Redesigning a nanobody loop by loop against an HD/PDEase domain protein

The target is an HD/PDEase domain-containing protein from Hypocreales.

Target sequence: MKRPLRQSLRRLVPEHPAALAALDIALSSLPHSIINHSFRVFLYAKAMNASSNEESLPTSPVKTIRIADHVLFVACILHDIGITEKYDSIARRFEVTSADEAANLLRSNGVDEDSIREAWLAISLHSSPGIAEYLPGTVGAMRKAIMAEFGAMDVPENELGEEERDLLLHGQDLERLDIETELGDAIVRQCRKSRTKAPSASWPGVMLRAFEQDPEHVGANKAFWDCS

Starting nanobody: QVQLVESGGGLVQAGGSLRLSCAASGYGLNNFNFGWFRQAPGKEREGVAAMSSTGRYTLYADSVKGRFTISRDKGKNTVYLQMDSLKPEDTATYYCAAGLSMYIEPYYNHWGQGTQVTVSS

Structure prediction before any mutation:
């Protein structure tokens, strides 16, 4: 059953068949907390992209392309799709599964392969702290959007429209709904079924290890909370 | 923007109780997780208790589990730390903190000035 979508959020969706298709998948497959999280990440990623041309080192060896808003939306709305039960039997990390699904959808909608590659990389690397945020273009922007979503980075608010700022500030249509715990629990649930999804040097691996140390704490919280 | 003000500290005998309060003001308070941290002289700051933005999930340091309780009054934007069965080793400055992440990206962006708790033997 597809979740209803508020009019305020529907107005954020780029007018493109690929974006509409990705939205349908998300509304059919993801819980409310992750849908809201994915919309917030999209807003942050747009803002990060708009400001990123001043952040590159003059001699950076990494080249990138600018992707269209509908490609960015697909990447953001589907970046956690791999944690759903549909993908429990796939022996890859949920980030890669999500990236594969986004790439397949984009290709089916006639998006160019260079843009698809950018989206795939942004999704695959979104949980790679200390590396991904230093990459140019969409990969860096999406990683920084994740950091902003959890308060680790400031949002360039001057790059947000008035309605976008209102949605983020109000919280009513984009409520967080304990996203941290909900997402952590979903990852652990899946990784307990297949440890190949949780290599030791990965976010899923850290989450699974934390759960194994304290199974009564939801979201595998204890391993990280002392880091602040 | 977001401001946190602690109160309720003081001097108490071992075995006693105190209730700390953290008054929060600012935008988007319903989206914040809240935590209590403490720092004794000569020691690193350590986490004591934390609560998710909805209040549904809580965390406690092993040293205080069963003795301390974090709670929240959303109508007054006040977070509490009930401290029971206090011990001299609980003596510290206690800080209230708020952030968007409790553990994935463990940043508490907003901090109060602290309130002193002294537990005499």
């Amino acid at each position: 059953m597809k979740r209803p979508l508020r009019q305020s959020l529907r107005r954020l969706v780029p007018e493109h068949p690929a974006a509409l298709a990705a939205l349908d998948i998300a509304l059919s497959s993801l819980p409310h907390s992750i849908i809201n999280h994915s919309f917030r990440v999209f807003l942050y990623a747009k803002a990060m992209n708009a400001s990123s041309n001043e952040e590159s080192l003059p001699t950076s060896p990494v080249k990138t392309i600018r992707i269209a808003d509908h490609v960015l939306f697909v990447a953001c709305i589907l970046h956690d799709i791999g944690i759903t039960e549909k993908y429990d039997s796939i022996a890859r990390r949920f980030e890669v599964t999500s990236a594969d699904e986004a790439a397949n959808l984009l290709r089916s909608n006639g998006v160019d392969e260079d843009s698809i590659r950018e989206a795939w990389l942004a999704i695959s690397l979104h949980s790679s702290p200390g590396i991904a945020e230093y990459l140019p273009g969409t990969v860096g922007a999406m990683r920084k959007a994740i950091m902003a979503e959890f308060g680790a980075m400031d949002v360039p608010e001057n790059e947000l429209g008035e309605e976008e700022r209102d949605l983020l500030l109000h919280g009513q249509d984009l409520e967080r709904l304990d996203i941290e715990t909900e997402l952590g629990d979903a990852i652990v649930r899946q990784c307990r079924k297949s440890r190949t999804k949780a290599p030791s040097a990965s976010w899923p691996g850290v989450m699974l290890r934390a759960f194994e140390q304290d199974p009564e704490h939801v979201g595998a919280n204890k391993a990280f909370w002392d880091c602040s | 923007q977001v401001q946190l003000v602690e109160s309720g500290g003081g001097l108490v005998q071992a075995g006693g109780s105190l209730r700390l309060s953290c008054a929060a003001s600012g935008y988007g308070l319903n989206n914040f997780n809240f935590g209590w941290f403490r720092q004794a002289p000569g020691k690193e700051r350590e986490g004591v208790a934390a609560m998710s933005s909805t209040g549904r999930y809580t965390l406690y340091a092993d040293s205080v589990k069963g003795r301390f309780t974090i709670s929240r009054d959303k109508g007054k934007n006040t977070v509490y730390l009930q401290m029971d069965s206090l011990k001299p080793e609980d003596t510290a400055t206690y800080y209230c903190a708020a952030g968007l992440s409790m553990y994935i990206e463990p940043y508490y962006n907003h901090w109060g000035q602290g309130t002193q708790v002294t537990v005499s033997s």

Nothing here was tested at the bench: the structures and the effects on binding are all model predictions.

1. What happens when two neighboring parts of CDR2 change together, A50P and T54K? In the starting nanobody, A50 rests against the target's W225. T54 packs against the target's L177 and D178, and it hydrogen-bonds to D178 through both its side chain and its backbone. The variant scores far below the start, which remains the working design. The model doesn't settle on a placement for the new residues, so their contacts can't be read. Lysine's positive charge might seem a good match for D178, but it is also much longer than threonine, and its bulk may not suit this spot. The two swaps came together, so neither can be blamed alone.

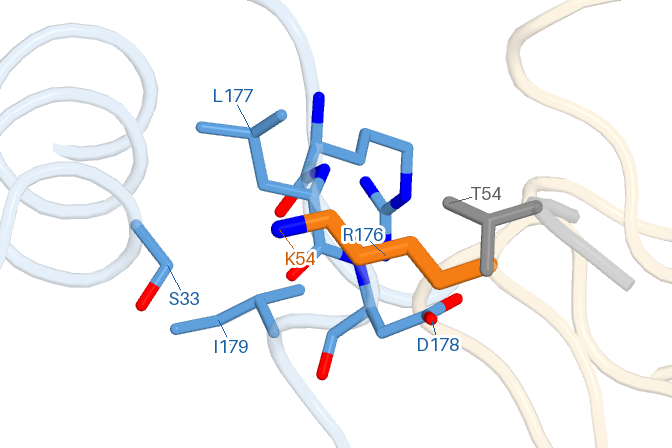
Close-up of T54K laid onto the earlier design's pose, near the target's L177 and D178, with the old side chain gray, the new one orange and the target's residues blue. These views use one predicted model apiece and draw its polar contacts as dashes; some don't hold up in repeat predictions, and the text doesn't count them.

2. Can CDR3 do without two of its tyrosines, through Y103P and Y107A? Y103 packs against the target's E180, G219 and N221 and hydrogen-bonds to T181, while Y107 packs against the target's A152. Predicted binding is reduced, and the working design stays as it was. Again there is no reliable placement from which to read new contacts. One plausible factor is that alanine at 107 is too small to replace the packing on A152, though the proline may matter as much or more.

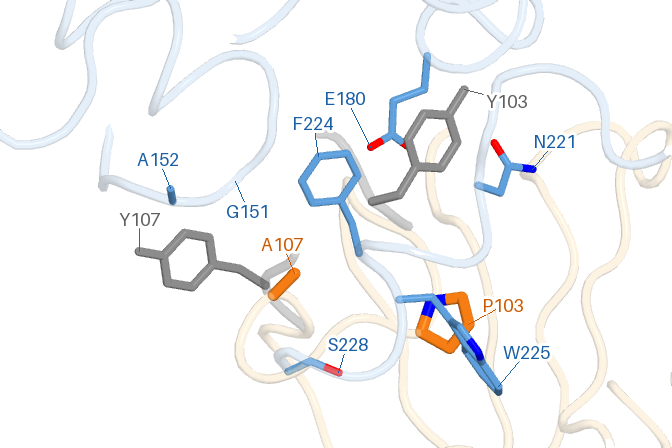
Close-up of Y103P and Y107A laid onto the earlier design's pose, near the target's A152, E180 and W225.

3. Would larger side chains suit CDR2, with A50L and T54Y? These are the same two positions as in the first variant: A50 against the target's W225, and T54 packed and hydrogen-bonded at D178. This pair scores far below the working design and is dropped. The new residues have no dependable position in the model. Both swaps add bulk, so crowding is a reasonable inference, but the pair doesn't show which position suffers.

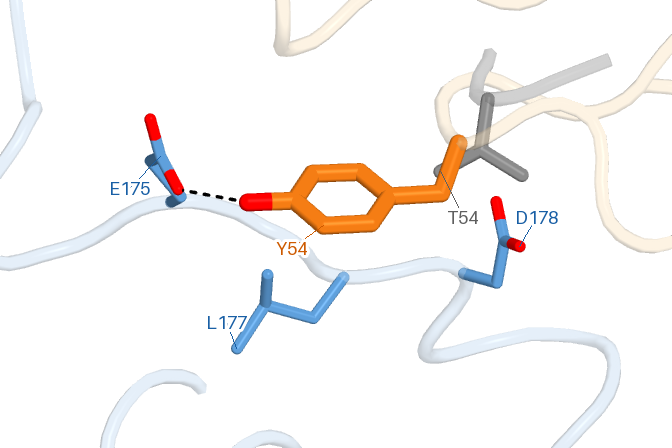
Close-up of T54Y near the target's E175, L177 and D178.

4. What do S101N and E105L do in CDR3? S101 hydrogen-bonds to the target's E180, whereas E105 has no steady contact with the target. This time predicted binding is improved, and both swaps are carried forward. N101 now packs against E180 instead of hydrogen-bonding to it, and L105 still makes no steady contact. Nearby, the binder's N33 gains a hydrogen bond to E180, and Y103 packs against T181. The contacts are rearranged more than they are added to, so they don't clearly explain the gain or say which swap earned it.

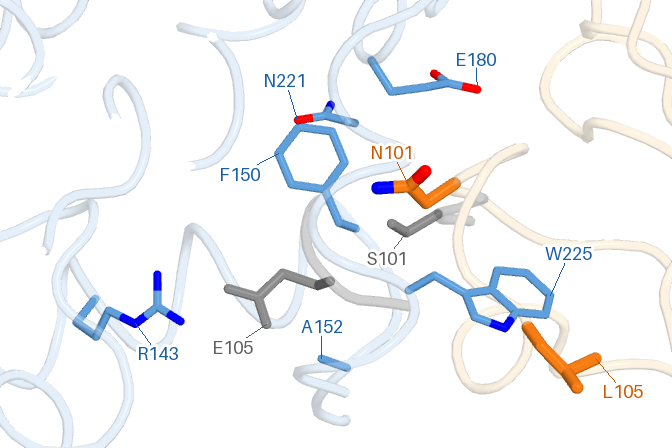
Close-up of S101N and E105L near the target's F150, A152, E180 and W225.

5. How does the working design take N31F in CDR1 together with S52K in CDR2? N31 packs against the target's R176, and its side chain hydrogen-bonds to that residue's backbone. S52 hydrogen-bonds to the target's D178. The variant scores far below the working design, which is kept. No trustworthy placement emerges for either new residue. Phenylalanine has no side-chain group that could replace asparagine's hydrogen bond, which may be part of the cost. The share owed to lysine at 52 is unknown.

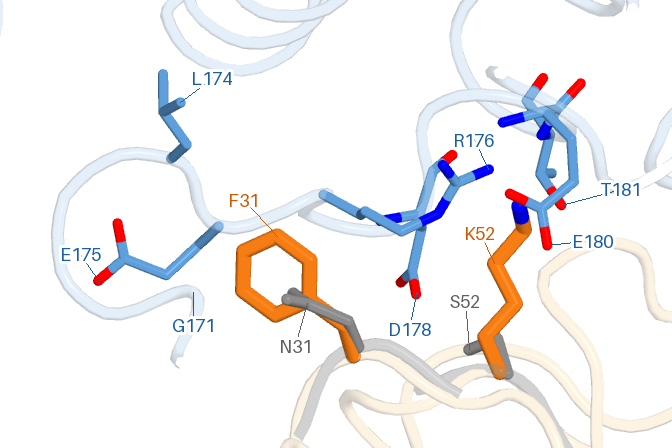
Close-up of N31F and S52K laid onto the earlier design's pose, near the target's R176, D178 and E180.

6. What if CDR3 takes L105R and Y107L? L105 has no steady target contact, and Y107 packs against the target's F150 and A152. Predicted binding is improved, so R105 and L107 join the working design. L107 keeps the packing on F150 and A152, as a hydrophobic side chain plausibly can without an aromatic ring. R105 comes only lightly near the target's D226. Elsewhere, the side chain of N109 gains a hydrogen bond to the backbone of G151, while Y27 loses its packing on L169. The gain belongs to the pair.

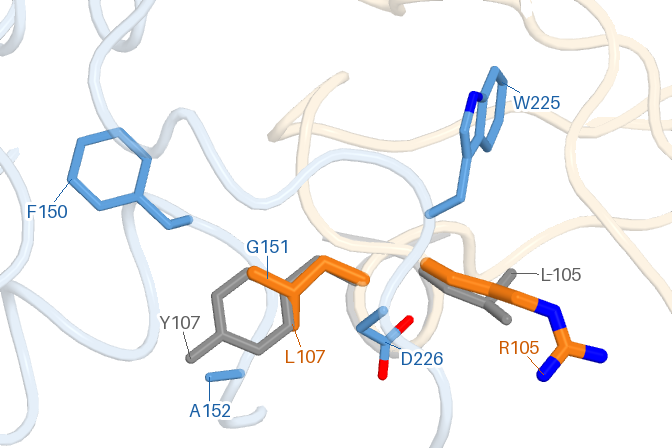
Close-up of L105R and Y107L near the target's F150, A152 and D226.

7. Does CDR3 tolerate Y103F with I104T? Y103 packs against the target's E180, T181, G219 and N221 and hydrogen-bonds to T181. I104 has no steady contact. The result is far below the working design, which goes on unchanged. Neither new residue holds a steady contact, and the loss spreads: L107 no longer packs on F150, and N109 loses its hydrogen bond to G151. Phenylalanine lacks the hydroxyl needed for the old bond to T181, but the wider loosening of the loop looks like the larger problem. Which swap sets it off is unclear.

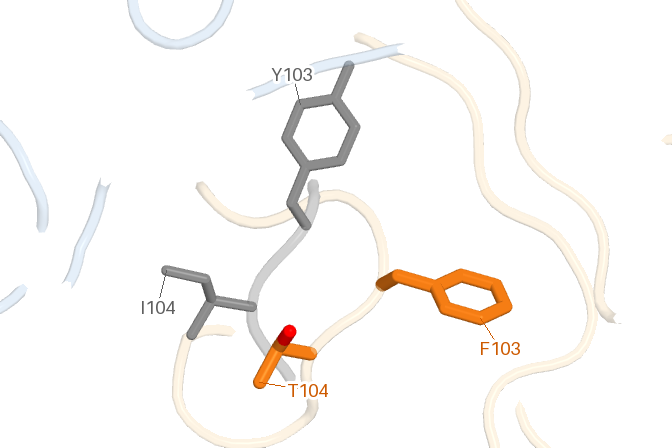
Close-up of Y103F and I104T with the old binder laid onto the variant's pose, where no target residue is close enough to be drawn.

8. Does lysine at 54 fare differently beside another partner, in T54K with L59H? T54 still packs on the target's L177 and D178 and hydrogen-bonds to D178, and L59 packs against the target's H217. Predicted binding is strongly reduced, and both swaps are discarded. The model gives no clear position for either residue. As before, lysine's extra length may outweigh any attraction between its charge and D178, but the loss of a hydrophobic side chain at 59 could contribute too.

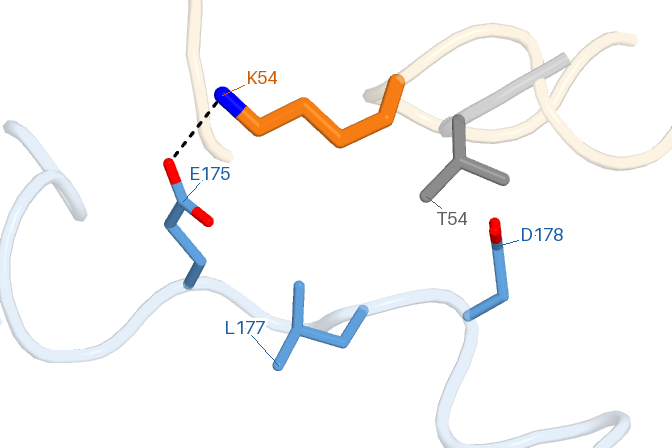
Close-up of T54K near the target's E175, L177 and D178.

9. What does N101S do on its own? It returns position 101 to its starting residue, but now with R105 and L107 in the same loop. N101 packs against the target's E180. The variant scores above the working design and replaces it, and since this is a single swap, the predicted gain can be assigned to it in this setting. S101 hydrogen-bonds to E180, a sensible pairing of a polar group with a charged one. Y27 packs on L169 again, and the side chain of R105 hydrogen-bonds to the backbone of W225. There are losses as well: N33 gives up its bond to E180, and S53 trades its bonds to D178 for one to the backbone of L177.

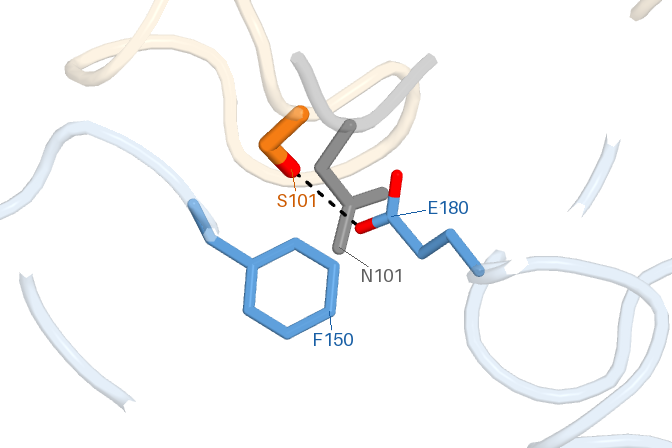
Close-up of N101S near the target's F150 and E180.

10. Can Y27F in CDR1 be combined with N109T in CDR3? Y27 packs against the target's L169 and H170, and the side chain of N109 hydrogen-bonds to the backbone of G151. Predicted binding is reduced, and the working design stands. F27 only grazes L169 and H170, and T109 has just a slight contact with G151. Threonine is shorter than asparagine, so it may not reach as well. N31 also stops packing on R176, and Y103 on T181. The two swaps can't be separated.

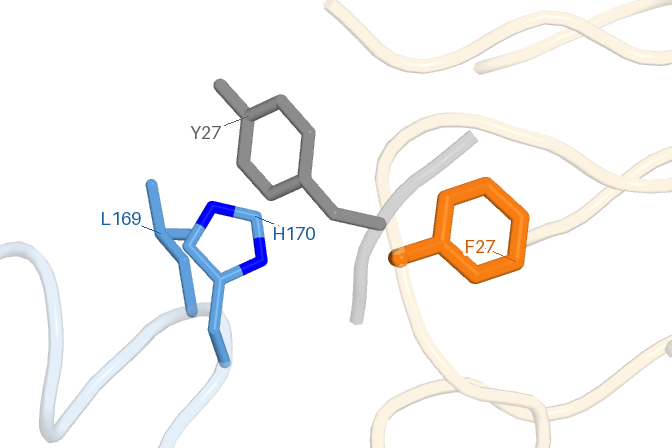
Close-up of Y27F near the target's L169 and H170.

11. What does the small swap T54S change by itself? T54 packs on the target's L177 and D178 and hydrogen-bonds to D178. Predicted binding is essentially unchanged, so the working design keeps its threonine. S54 still hydrogen-bonds to D178, through its side chain and its backbone, but the packing is gone. That fits the chemistry: serine retains the hydroxyl and lacks threonine's methyl group. Two other hydrogen bonds also disappear, from S53 to L177 and from Y103 to W225.

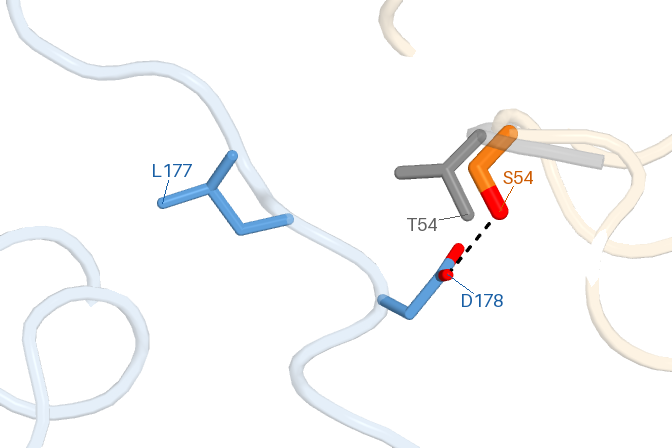
Close-up of T54S near the target's L177 and D178.

12. What follows from G28L in CDR1 and L100S in CDR3? G28 lies lightly against the target's L169 and H170. L100 packs on the target's F150 and R176, and its backbone hydrogen-bonds to R176. The variant scores far below the working design and is set aside. The binder shifts on the target. L28 packs on H170 and Q172, and S100 keeps some packing on F150 but loses R176. N30 gains contacts with E175 and R176, while F37 and A50 both lose W225. Replacing a hydrophobic side chain with a polar one at 100 may weaken the packing there, although L28 could be equally responsible.

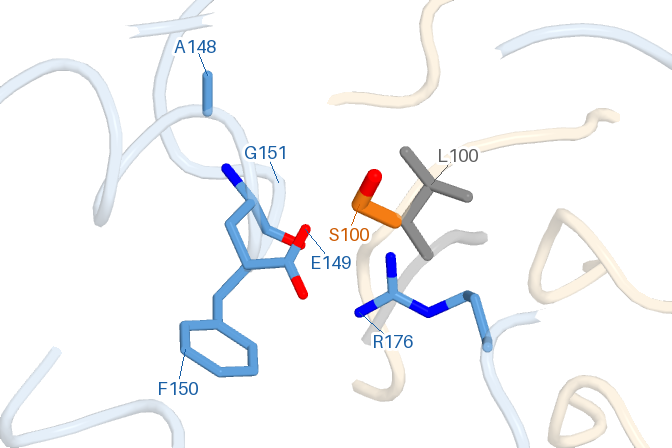
Close-up of L100S near the target's E149, F150 and R176.

13. What if S101K and Y103V enter CDR3 together? S101 hydrogen-bonds to the target's E180. Y103 packs on E180, T181, G219, N221 and K222, hydrogen-bonds to T181, and shares a backbone hydrogen bond with W225. Predicted binding is improved, and both swaps are carried forward. The binder shifts here too. The side chain of K101 hydrogen-bonds to the backbone of F150 and packs on W225, and V103 also packs on W225. In CDR1, N30 gains a hydrogen bond to E175, and G28 gains a backbone one to L169. Lysine's longer side chain may allow it to reach contacts that serine can't, but the gain belongs to the pair.

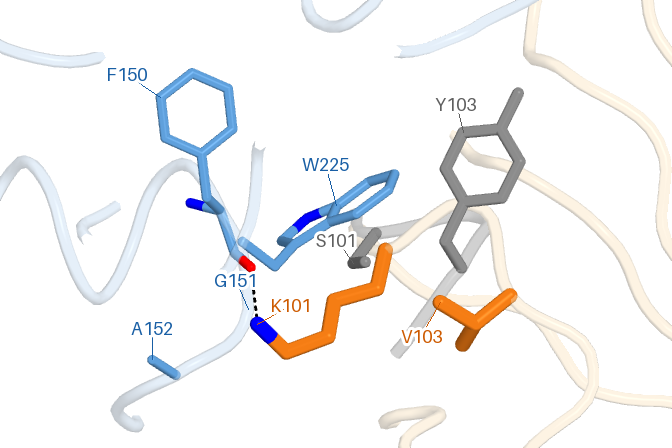
Close-up of S101K and Y103V, with the old binder laid onto the variant's pose, near the target's F150 and W225.

14. How does the shifted design respond to G28L with T54S? G28 shares a backbone hydrogen bond with the target's L169, and T54 packs on L177 and D178 and hydrogen-bonds to D178. The pair scores far below the working design and is rejected. The model finds no firm position for either residue. T54S alone made no real difference earlier, so suspicion falls on the bulk of L28. But the binder sat differently then, and this remains a guess.

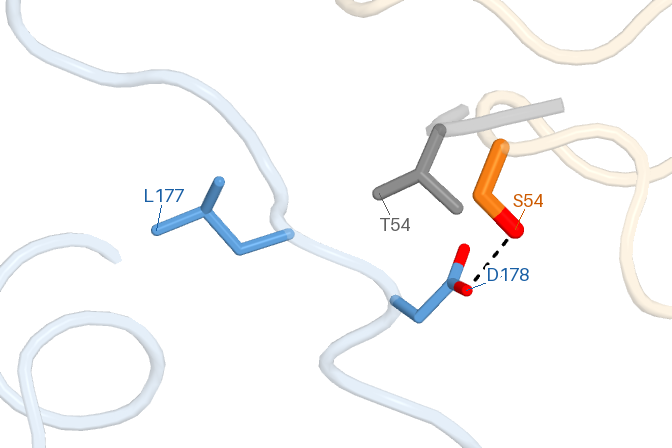
Close-up of T54S near the target's L177 and D178.

15. Can CDR1 give up two polar or aromatic side chains, through Y27N and N30A? Y27 packs on the target's L169. N30 packs on E175, hydrogen-bonds to it, and shares a backbone hydrogen bond with R176. Predicted binding is strongly reduced, and neither swap is kept. N27 only brushes L169 and H170, and A30 has no steady contact. N31 turns from L169, H170 and G171 toward R176. Alanine's side chain can't hydrogen-bond, so losing the link to E175 is a likely part of the cost, with the share due to N27 unresolved.

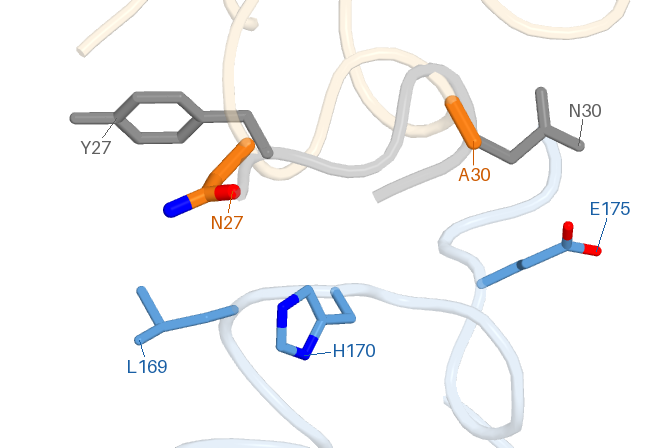
Close-up of Y27N and N30A near the target's L169, H170 and E175.

The best design overall is the one that took on S101K and Y103V. It differs from the start by S101K, Y103V, E105R and Y107L, and its predicted binding is far better.

Final nanobody: QVQLVESGGGLVQAGGSLRLSCAASGYGLNNFNFGWFRQAPGKEREGVAAMSSTGRYTLYADSVKGRFTISRDKGKNTVYLQMDSLKPEDTATYYCAAGLKMVIRPLYNHWGQGTQVTVSS

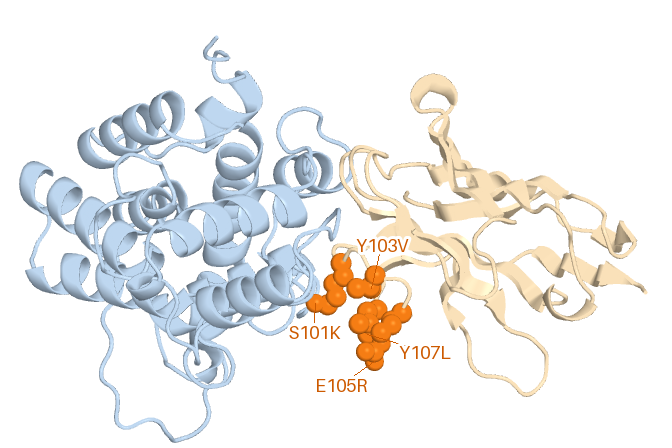
The whole final complex, with the target pale blue, the binder pale orange, and the side chains that differ from the start shown as orange spheres.

What does this target want from a binder? The predictions favor three groups of contacts. In CDR1, they favor an aromatic tyrosine at 27 against L169, glycine at 28, and asparagine at 30 and 31 to hydrogen-bond around E175 and G171. Every swap tried at these positions lost ground, though always in a pair.

In CDR2, the need is for small side chains that can hydrogen-bond to D178: serine at 52, and threonine or serine at 54. Lysine and tyrosine at 54 appeared only in variants that fell far behind, so a positive charge facing D178 is no guarantee of a better score. Alanine at 50 also looks worth keeping, but its replacements were never tested apart from swaps at 54.

In CDR3, the predictions favor a hydrophobic leucine at 100 against F150 and R176. At 101, serine beat asparagine in a direct comparison, and lysine did better still alongside V103, where the two share W225. That makes valine at 103 a good partner for K101, not a proven choice by itself. Position 105 did better without its original glutamate, and 107 accepted leucine but not, in its one pairing, alanine. Asparagine at 109 is the safer choice.

The things to avoid are bulk at 28 and 54, and the loss of hydrogen-bonding side chains in CDR1. Where swaps were made in pairs, testing each one alone would be the most useful next step.